A phenylalanine on a helix near the start of the target chain sits at the center of this binding site, with a loop on one side and more helix on the other. The target is a diguanylate cyclase from Gammaproteobacteria, possibly just one domain of it, and the binder is a 93-residue, three-helix minibinder.

Target sequence: MIVVFFDFAINKQIINAKHYHQPLSIILIDIDYFKLFNDNLGHVKGDMCLKSVATTIQNSLLRSSDTVSRYGGEEFVVLLPNTDNQGARCVAHRIQQNVASLAITHPNSDISQTVTVSQGIATLKANQLPSQLIDVADSYLYKAKELGRNQYYGT

Starting binder: DFFDVDEQYAAWQEFLVDVRPMIDEKEAAGPQNDPELGELYELAKSMYARLEALRPLMAAARAIKAKGGRMSAGDRKRLREVIARITAMGQRV

Computed backbone of the complex, before any changes:
Amino acid sequence: MIVVFFDFAINKQIINAKHYHQPLSIILIDIDYFKLFNDNLGHVKGDMCLKSVATTIQNSLLRSSDTVSRYGGEEFVVLLPNTDNQGARCVAHRIQQNVASLAITHPNSDISQTVTVSQGIATLKANQLPSQLIDVADSYLYKAKELGRNQYYGT
Amino acid sequence: DFFDVDEQYAAWQEFLVDVRPMIDEKEAAGPQNDPELGELYELAKSMYARLEALRPLMAAARAIKAKGGRMSAGDRKRLREVIARITAMGQRV
Repeated sequence: MIVVFFDFAINKQIINAKHYHQPLSIILIDIDYFKLFNDNLGHVKGDMCLKSVATTIQNSLLRSSDTVSRYGGEEFVVLLPNTDNQGARCVAHRIQQNVASLAITHPNSDISQTVTVSQGIATLKANQLPSQLIDVADSYLYKAKELGRNQYYGT
Repeated sequence: DFFDVDEQYAAWQEFLVDVRPMIDEKEAAGPQNDPELGELYELAKSMYARLEALRPLMAAARAIKAKGGRMSAGDRKRLREVIARITAMGQRV
């Protein structure tokens, strides 16, 4: 599990994608109402939840080139080399289904009895920098949350 | 908690190996005629410099972890501090 080196991983893939003219997508993932999860169940259970979600995201990635990293306290980022927007949507859908299948109880979620995630998908455009790609994914993550959480969004 | 020292050390080494040819190729090509390639070169150089700046911290983390059951309480505190510094440097864009 790559937690520390996402900055280097995304930089490497942007260089490769631009050099070889290959598509690149990322998915920014946030656990819905995770602050409330910790407040109600404590940090030990919160850490267990984070580990379970991280493992589930990792197991939803079918190619060895695909990676997941922790991005902030309750956020994960998935890096999808050689993957266009449609392919990234397929990965996001599989992640959503697999996280739902964990059936981790979330007593304070406003939208589900179990832990869910919201996801923002961004696909690299010409002349984008790493921070711009992340900013786009963050905007789409916000939109997924605004639309009701427990979903992915991004074009 | 998500920081496995051996995994992160291996990943750090792989990044160094992967980035070096990108720099060497651009330097060998000489003056850049394409602004986009120039930007990619500067990005590769910046990334390599930041990876090299991690070297003393990565070495320290590996050395402390190698003590295993011989780690003192002070060693465990030192390892956490080194990991925190690596994390802060590796998440900067």

All structures and outcomes here are computed by structure prediction, and none is measured in an assay.

That phenylalanine is target F8. The binder's first and second helices surround it and nearby target F5, then continue along the target helix past K12 and I15. Each candidate changes the baseline, the best design so far, which is initially the starting binder. Changes always refer to binder residues.

## Candidate 1: F15H

Binder F15, in the first helix, lies against target F5, F8, A9 and K12. Compared with the baseline, F15H is predicted to bind more weakly. No reliable binding arrangement emerges. Histidine is smaller and more polar than phenylalanine, and probably suits this largely nonpolar patch less well.

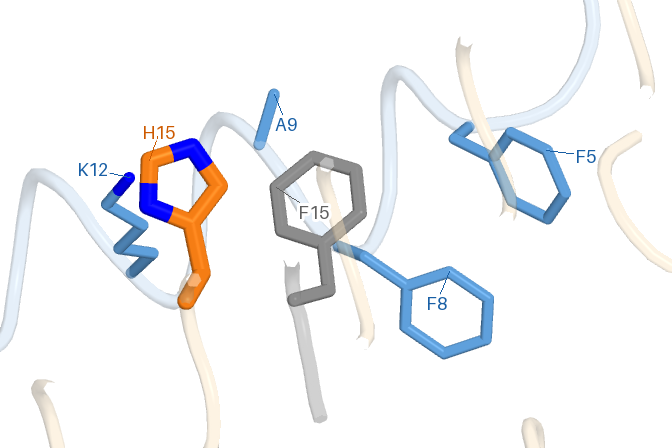
F15H overlaid on the baseline's pose near target F5, F8, A9 and K12, with the old side chain gray, the new one orange and target residues blue. These views use one predicted model apiece and draw its polar contacts as dashes; the text follows the consensus of the predictions, so the two can differ.

## Candidate 2: Q8T+K26H+R50V+T87I

Binder Q8 hydrogen-bonds to the backbone of target M1 and touches F5, while binder R50 forms a salt bridge with target D7 and touches F8. K26 and T87 only graze target H19 and V4, respectively. The set is predicted to leave binding about unchanged.

T8 meets target I2 and F5, V50 keeps target F8, I87 reaches target V4, and H26 finds no lasting partner. New nonpolar contacts may offset the lost hydrogen bond and salt bridge. The changes are not kept.

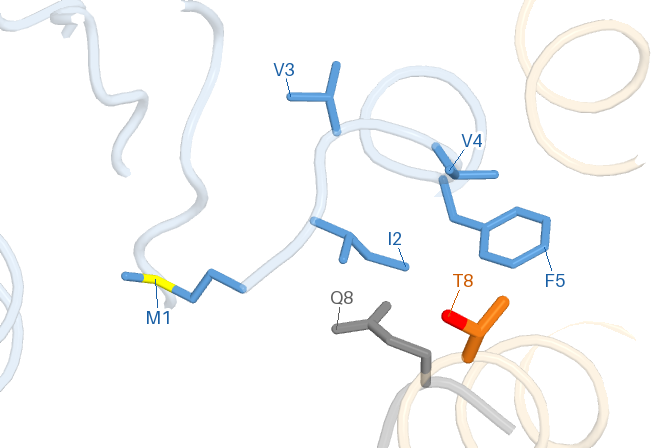
Q8T beside target M1 through F5.

## Candidate 3: F2Y+F3Y+K26Y+L51F

In the binder's opening loop, F2 rests against target L50, K51, A54 and R70, and F3 against target V4. Binder K26 brushes target H19, and binder L51 touches target F8. Predicted affinity falls below the baseline's. The model cannot place this binder with confidence, so neither the added hydroxyls nor the extra bulk beside target F8 can be singled out.

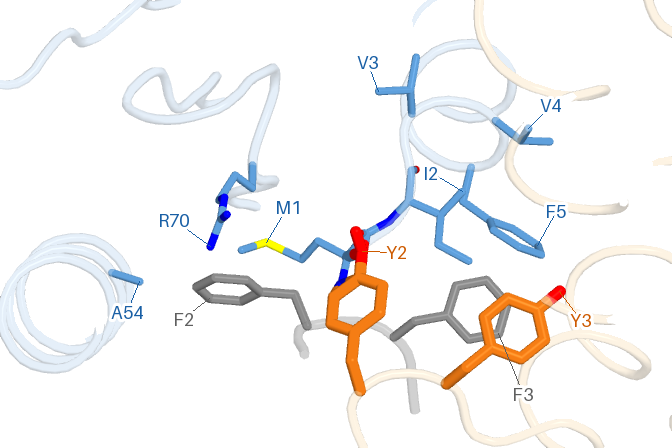
F2Y and F3Y with target M1 through F5, A54 and R70.

## Candidate 4: Q8H+L40R+M47V+L54I

Binder Q8 contacts target M1 and F5. Along the second helix, L40 touches target I15 and K18, M47 touches target F8, N11 and K12, and L54 touches target F5 and F8. The prediction marks this as probably a worse binder.

Its position on the target is uncertain. Arginine brings positive charge near target K18, and β-branched valine and isoleucine favor helices less than the residues they replace. Any of these could contribute.

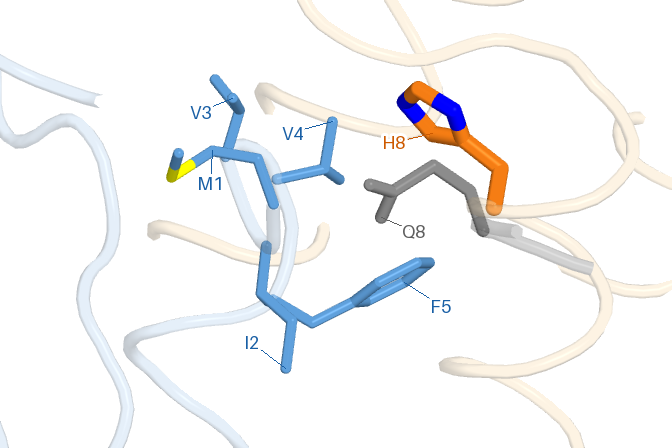
Q8H overlaid on the baseline's pose near target M1 through F5.

## Candidate 5: F2A

Binder F2 spans target L50, K51, A54 and R70. F2A and the baseline are equivalent in predicted binding. Alanine holds no persistent contact, which suggests that the ring, out on a terminal loop, contributes little despite its reach. The baseline keeps F2.

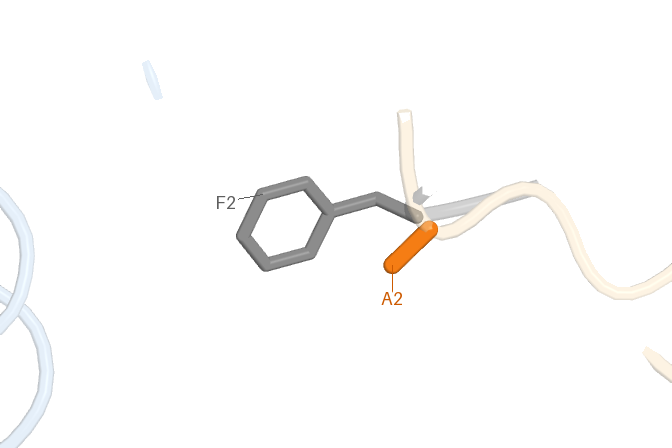
F2A, with the old binder overlaid on the new pose and no target residue near enough to draw.

## Candidate 6: R50Q

Binder R50 pairs with target D7 and leans on target F8. R50Q is predicted to make a poorer binder, and it yields no dependable complex. Losing the salt bridge is an incomplete explanation, because candidate 2 loses it without penalty. Valine may serve target F8 better than polar glutamine does, or that candidate's other changes may compensate.

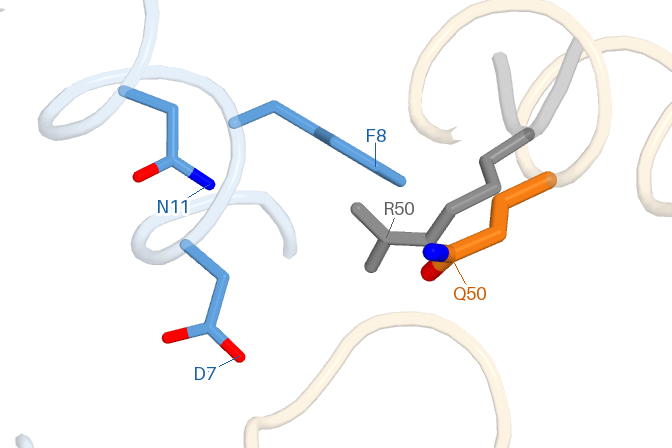
R50Q near target D7, F8 and N11.

## Candidate 7: V19Y

Binder V19, in the first helix, has no regular contact with the target. Predicted affinity after V19Y stands far above that of the baseline.

Tyrosine lies against target F8 and K12 and hydrogen-bonds to the backbone of both. It probably fills space that valine cannot reach, with a ring for the nonpolar surfaces and a hydroxyl for the main chain. This candidate becomes the baseline.

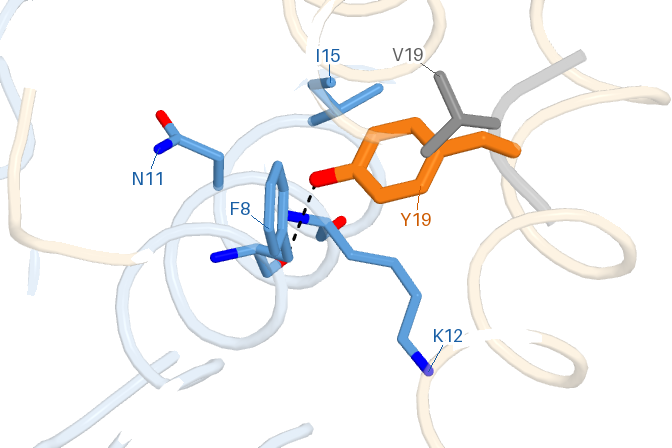
V19Y among target F8, N11, K12 and I15.

## Candidate 8: F2L+A11S+F15Y+E36L

Binder F2 now touches target K51, A54 and R70. A11 touches target F5, F15 covers target F5, F8, A9 and K12, and E36 skims target K18. By prediction, this is probably a much worse binder.

L2 loses target R70 and Y15 loses target K12, while S11 stays on target F5. L36 gains target K18 and N127 through L129, but binder L43 and L54 lose target I15 and F8, respectively. Hydroxyls at positions 11 and 15 may disturb the nonpolar center, although neither is tested alone.

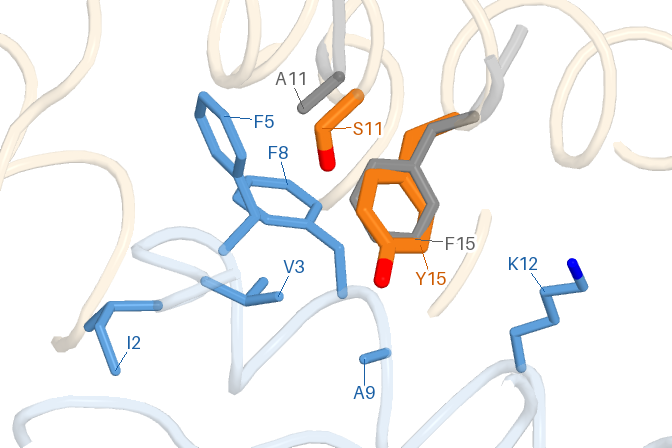
F15Y and A11S with target I2, V3, F5, F8, A9 and K12.

## Candidate 9: A11L+F15Y+Y19Q+L51W

Binder A11, F15 and L51 help enclose target F5 and F8, and Y19 bonds to the backbone of target F8 and K12. Against the baseline, predicted binding is far weaker.

Q19 keeps its neighbors but lacks the hydrogen bonds. L11 adds target I2 and W51 adds target F5, yet Y15 loses target A9 and K12. Binder D18 also loses its salt bridge to target K12, though E36 gains one to target K18. Crowding and the loss of Y19 are both plausible causes.

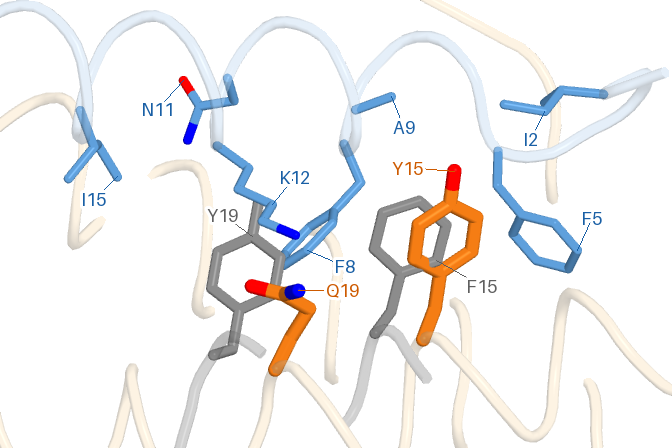
F15Y and Y19Q with target I2, F5, F8, A9, N11, K12 and I15.

## Candidate 10: E7F+P21E+K26F+L54M

Binder E7 just reaches target M1, L54 touches target F8, and neither P21 nor K26 has a stable partner. Together, the changes are predicted to give a better binder.

F7 lies against target M1 and V3, F26 against target I15 and H19, and M54 against both target F5 and F8. Binder E25 gains hydrogen bonds to target H19 and Y20. E21 makes no consistent contact, but removing proline may regularize the first helix. Credit cannot be divided among the changes, and all enter the new baseline.

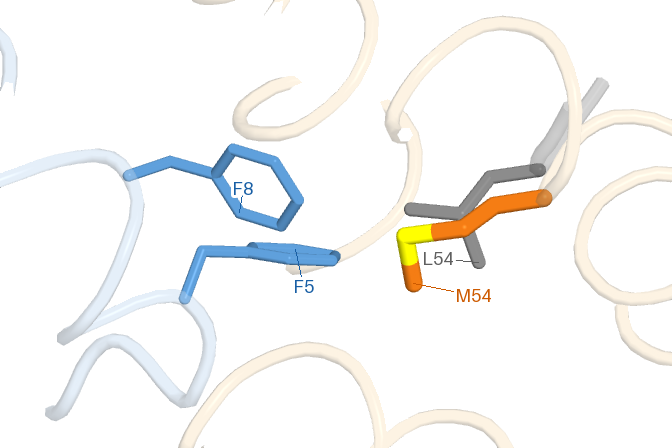
L54M beside target F5 and F8.

## Candidate 11: L43E

Binder L43, in the second helix, touches target I15. Predicted affinity after L43E is level with the baseline's. Glutamate keeps the contact, perhaps through its methylene groups while its charge faces solvent. The baseline retains leucine.

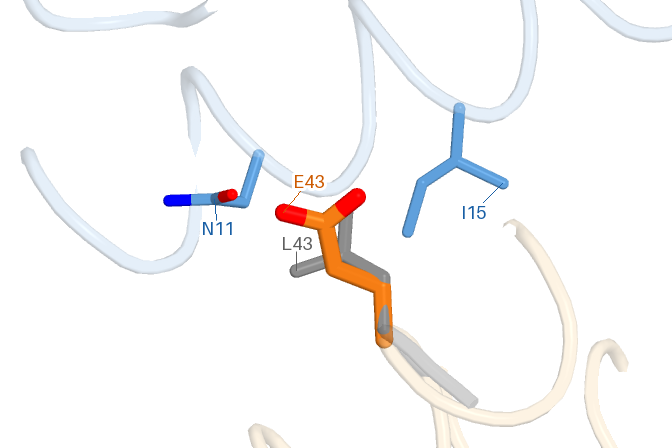
L43E near target N11 and I15.

## Candidate 12: M58V

Binder M58, farther along the second helix, touches target F5. M58V is probably neutral for predicted binding. The shorter valine no longer holds that contact, and binder V93 loses target D7. Other residues also cover target F5, which may make methionine dispensable. The baseline stands.

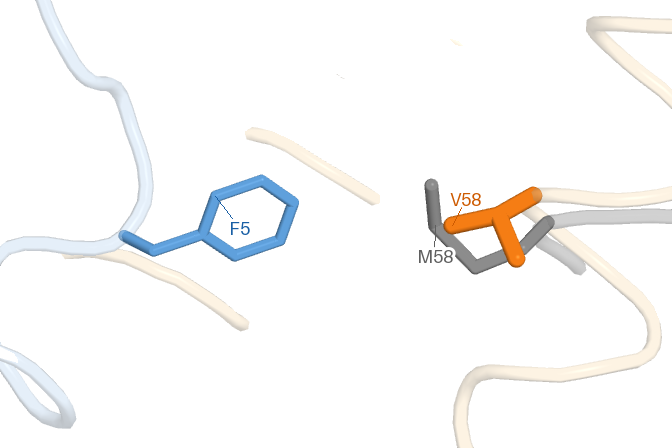
M58V near target F5.

## Candidate 13: Y19E+L40K+R50V+M89V

Binder Y19 engages target F8 and K12, L40 touches target I15, K18 and H19, R50 pairs with target D7, and M89 grazes target F8. This set is far weaker than the baseline in predicted binding.

No trustworthy pose results. Removing the tyrosine is a likely contributor, and lysine near target K18 and the missing salt bridge may add to the cost.

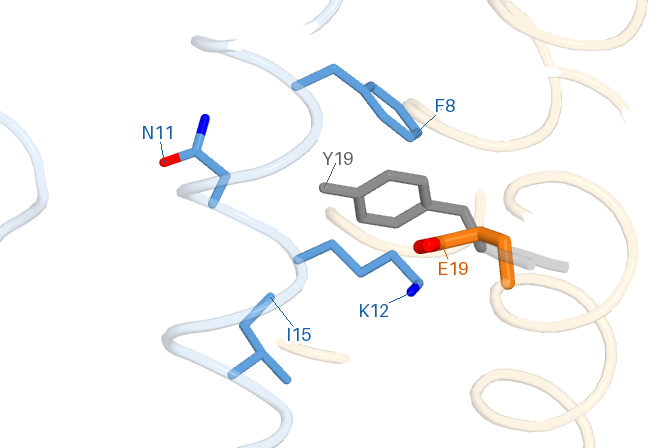
Y19E with target F8, N11, K12 and I15.

## Candidate 14: E25I

Binder E25 hydrogen-bonds to target H19 and Y20. E25I is predicted to leave the binder essentially as strong as before. Isoleucine cannot make those bonds and only brushes target Y20. At the rim of the site, competing water probably makes such bonds worth little. E25 stays.

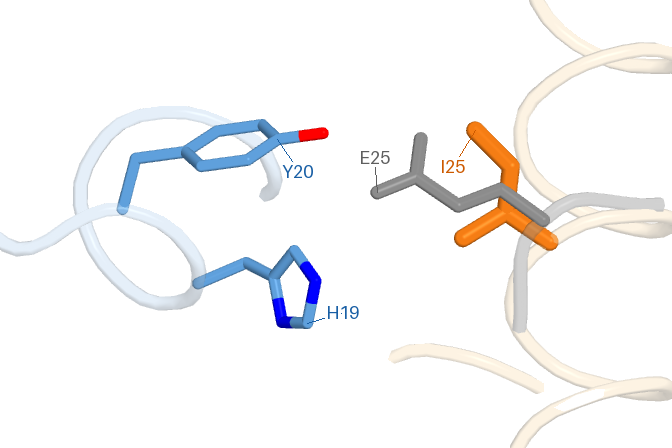
E25I beside target H19 and Y20.

## Candidate 15: L40V+L43N+R50S+I86F

Binder L40 touches target I15, K18 and H19, and L43 also touches target I15. R50 contacts target D7 and F8, and I86, in the third helix, meets target F5. Predicted affinity stands below the baseline's.

N43 gains a hydrogen bond to target N11, but V40 loses target H19, S50 loses the salt bridge, and F86 trades target F5 for V4. Binder F2 also loses contacts. Several modest losses may add up here.

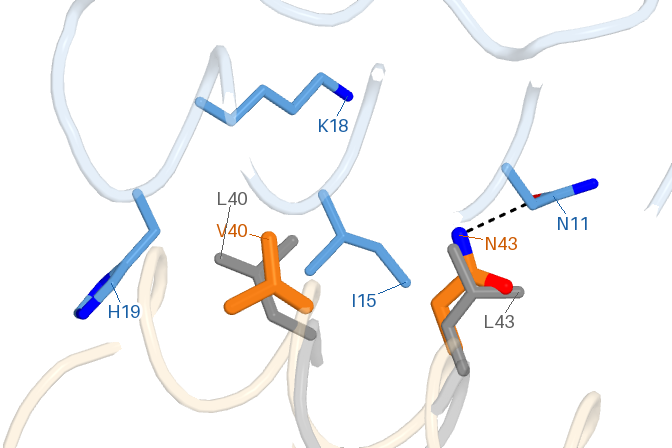
L40V and L43N with target N11, I15, K18 and H19.

## Candidate 16: F7V+Q8W+Y19W+L51V

Binder F7 touches target M1 and V3, and Q8 now bonds to the backbone of target I2 and V4. Y19 bonds to target F8 and K12, and L51 touches target F8. The model rates this as probably a far worse binder.

V7 has no lasting contact, while V51 keeps target F8. W8 lies against target V4 and F5, and W19 shifts to target N11, K12 and I15. Neither tryptophan preserves the backbone hydrogen bonds, suggesting that a large ring is no substitute for a well-placed polar group.

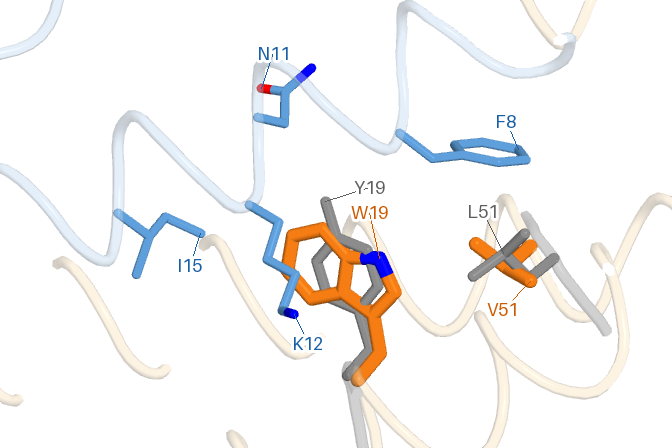
Y19W and L51V with target F8, N11, K12 and I15.

## Candidate 17: F3M

Binder F3, in the opening loop, rests on target V4. F3M matches the baseline in predicted binding. Methionine makes only glancing contact, and binder F2 loses target I2, K51 and A54. As with F2A, the loop seems to matter little. The change is not adopted.

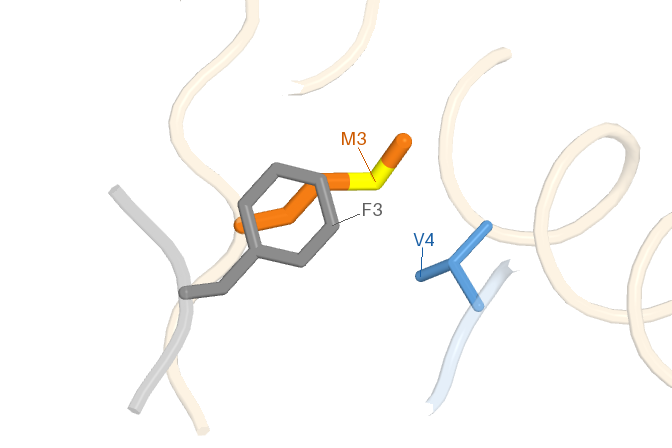
F3M near target V4.

## Candidate 18: Y19E

Binder Y19 lies against target F8 and K12 and bonds to their backbone. Y19E alone is predicted to leave a far poorer binder.

Glutamate scarcely reaches target K12 and forms no salt bridge with it, and binder M22 loses that lysine too. The position apparently rewards tyrosine's shape and hydroxyl more than an opposite charge. This loss could also explain much of candidate 13's result.

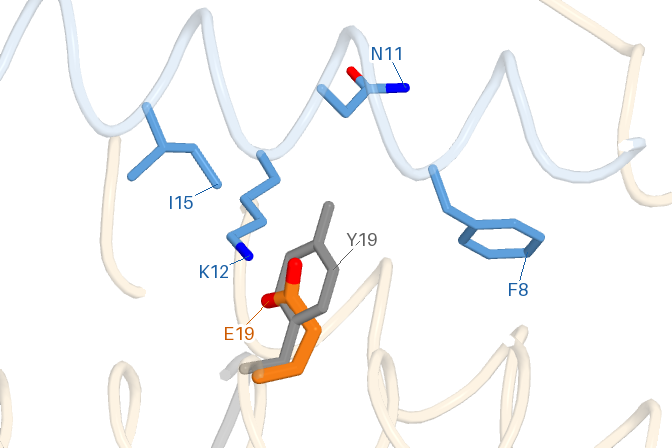
Y19E among target F8, N11, K12 and I15.

## What the target favors

The best design is candidate 10, which carries E7F+V19Y+P21E+K26F+L54M. Its interface is modeled with confidence, and it is predicted to bind far better than the starting binder.

Final binder: DFFDVDFQYAAWQEFLVDYREMIDEFEAAGPQNDPELGELYELAKSMYARLEAMRPLMAAARAIKAKGGRMSAGDRKRLREVIARITAMGQRV

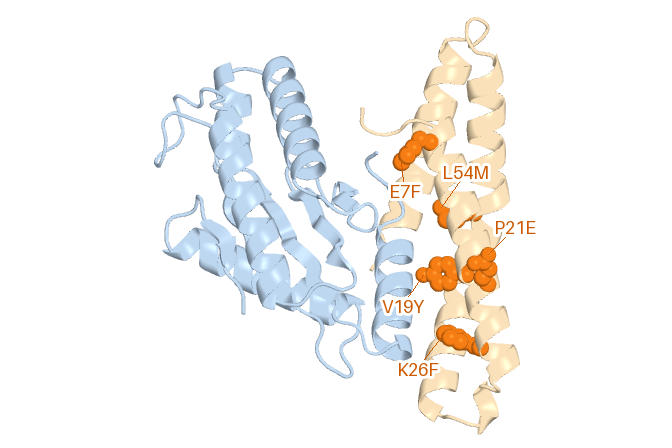
The final complex, with the target pale blue, the binder pale orange and side chains that differ from the start as orange spheres.

The predictions favor a nonpolar enclosure for target F5 and F8, supplied by binder F15, M47, L51 and M54. The clearest preference is for tyrosine at binder position 19, covering target F8 and K12 while bonding to their backbone. Valine and glutamate fare far worse there, as do sets containing glutamine or tryptophan. Position 15 favors phenylalanine over histidine, and both sets with tyrosine there do badly.

Arginine at binder position 50, opposite target D7, is favored over glutamine, although its salt bridge is not always required. Phenylalanines at positions 7 and 26, methionine at 54 and the removal of P21 are supported only as a group. Positions 2, 3, 25, 43 and 58 each tolerate the single change tried.

The predictions argue against replacing Y19 or making position 15 more polar. More tentatively, they discourage bulky rings at position 51 and positive charge at position 40, next to target K18.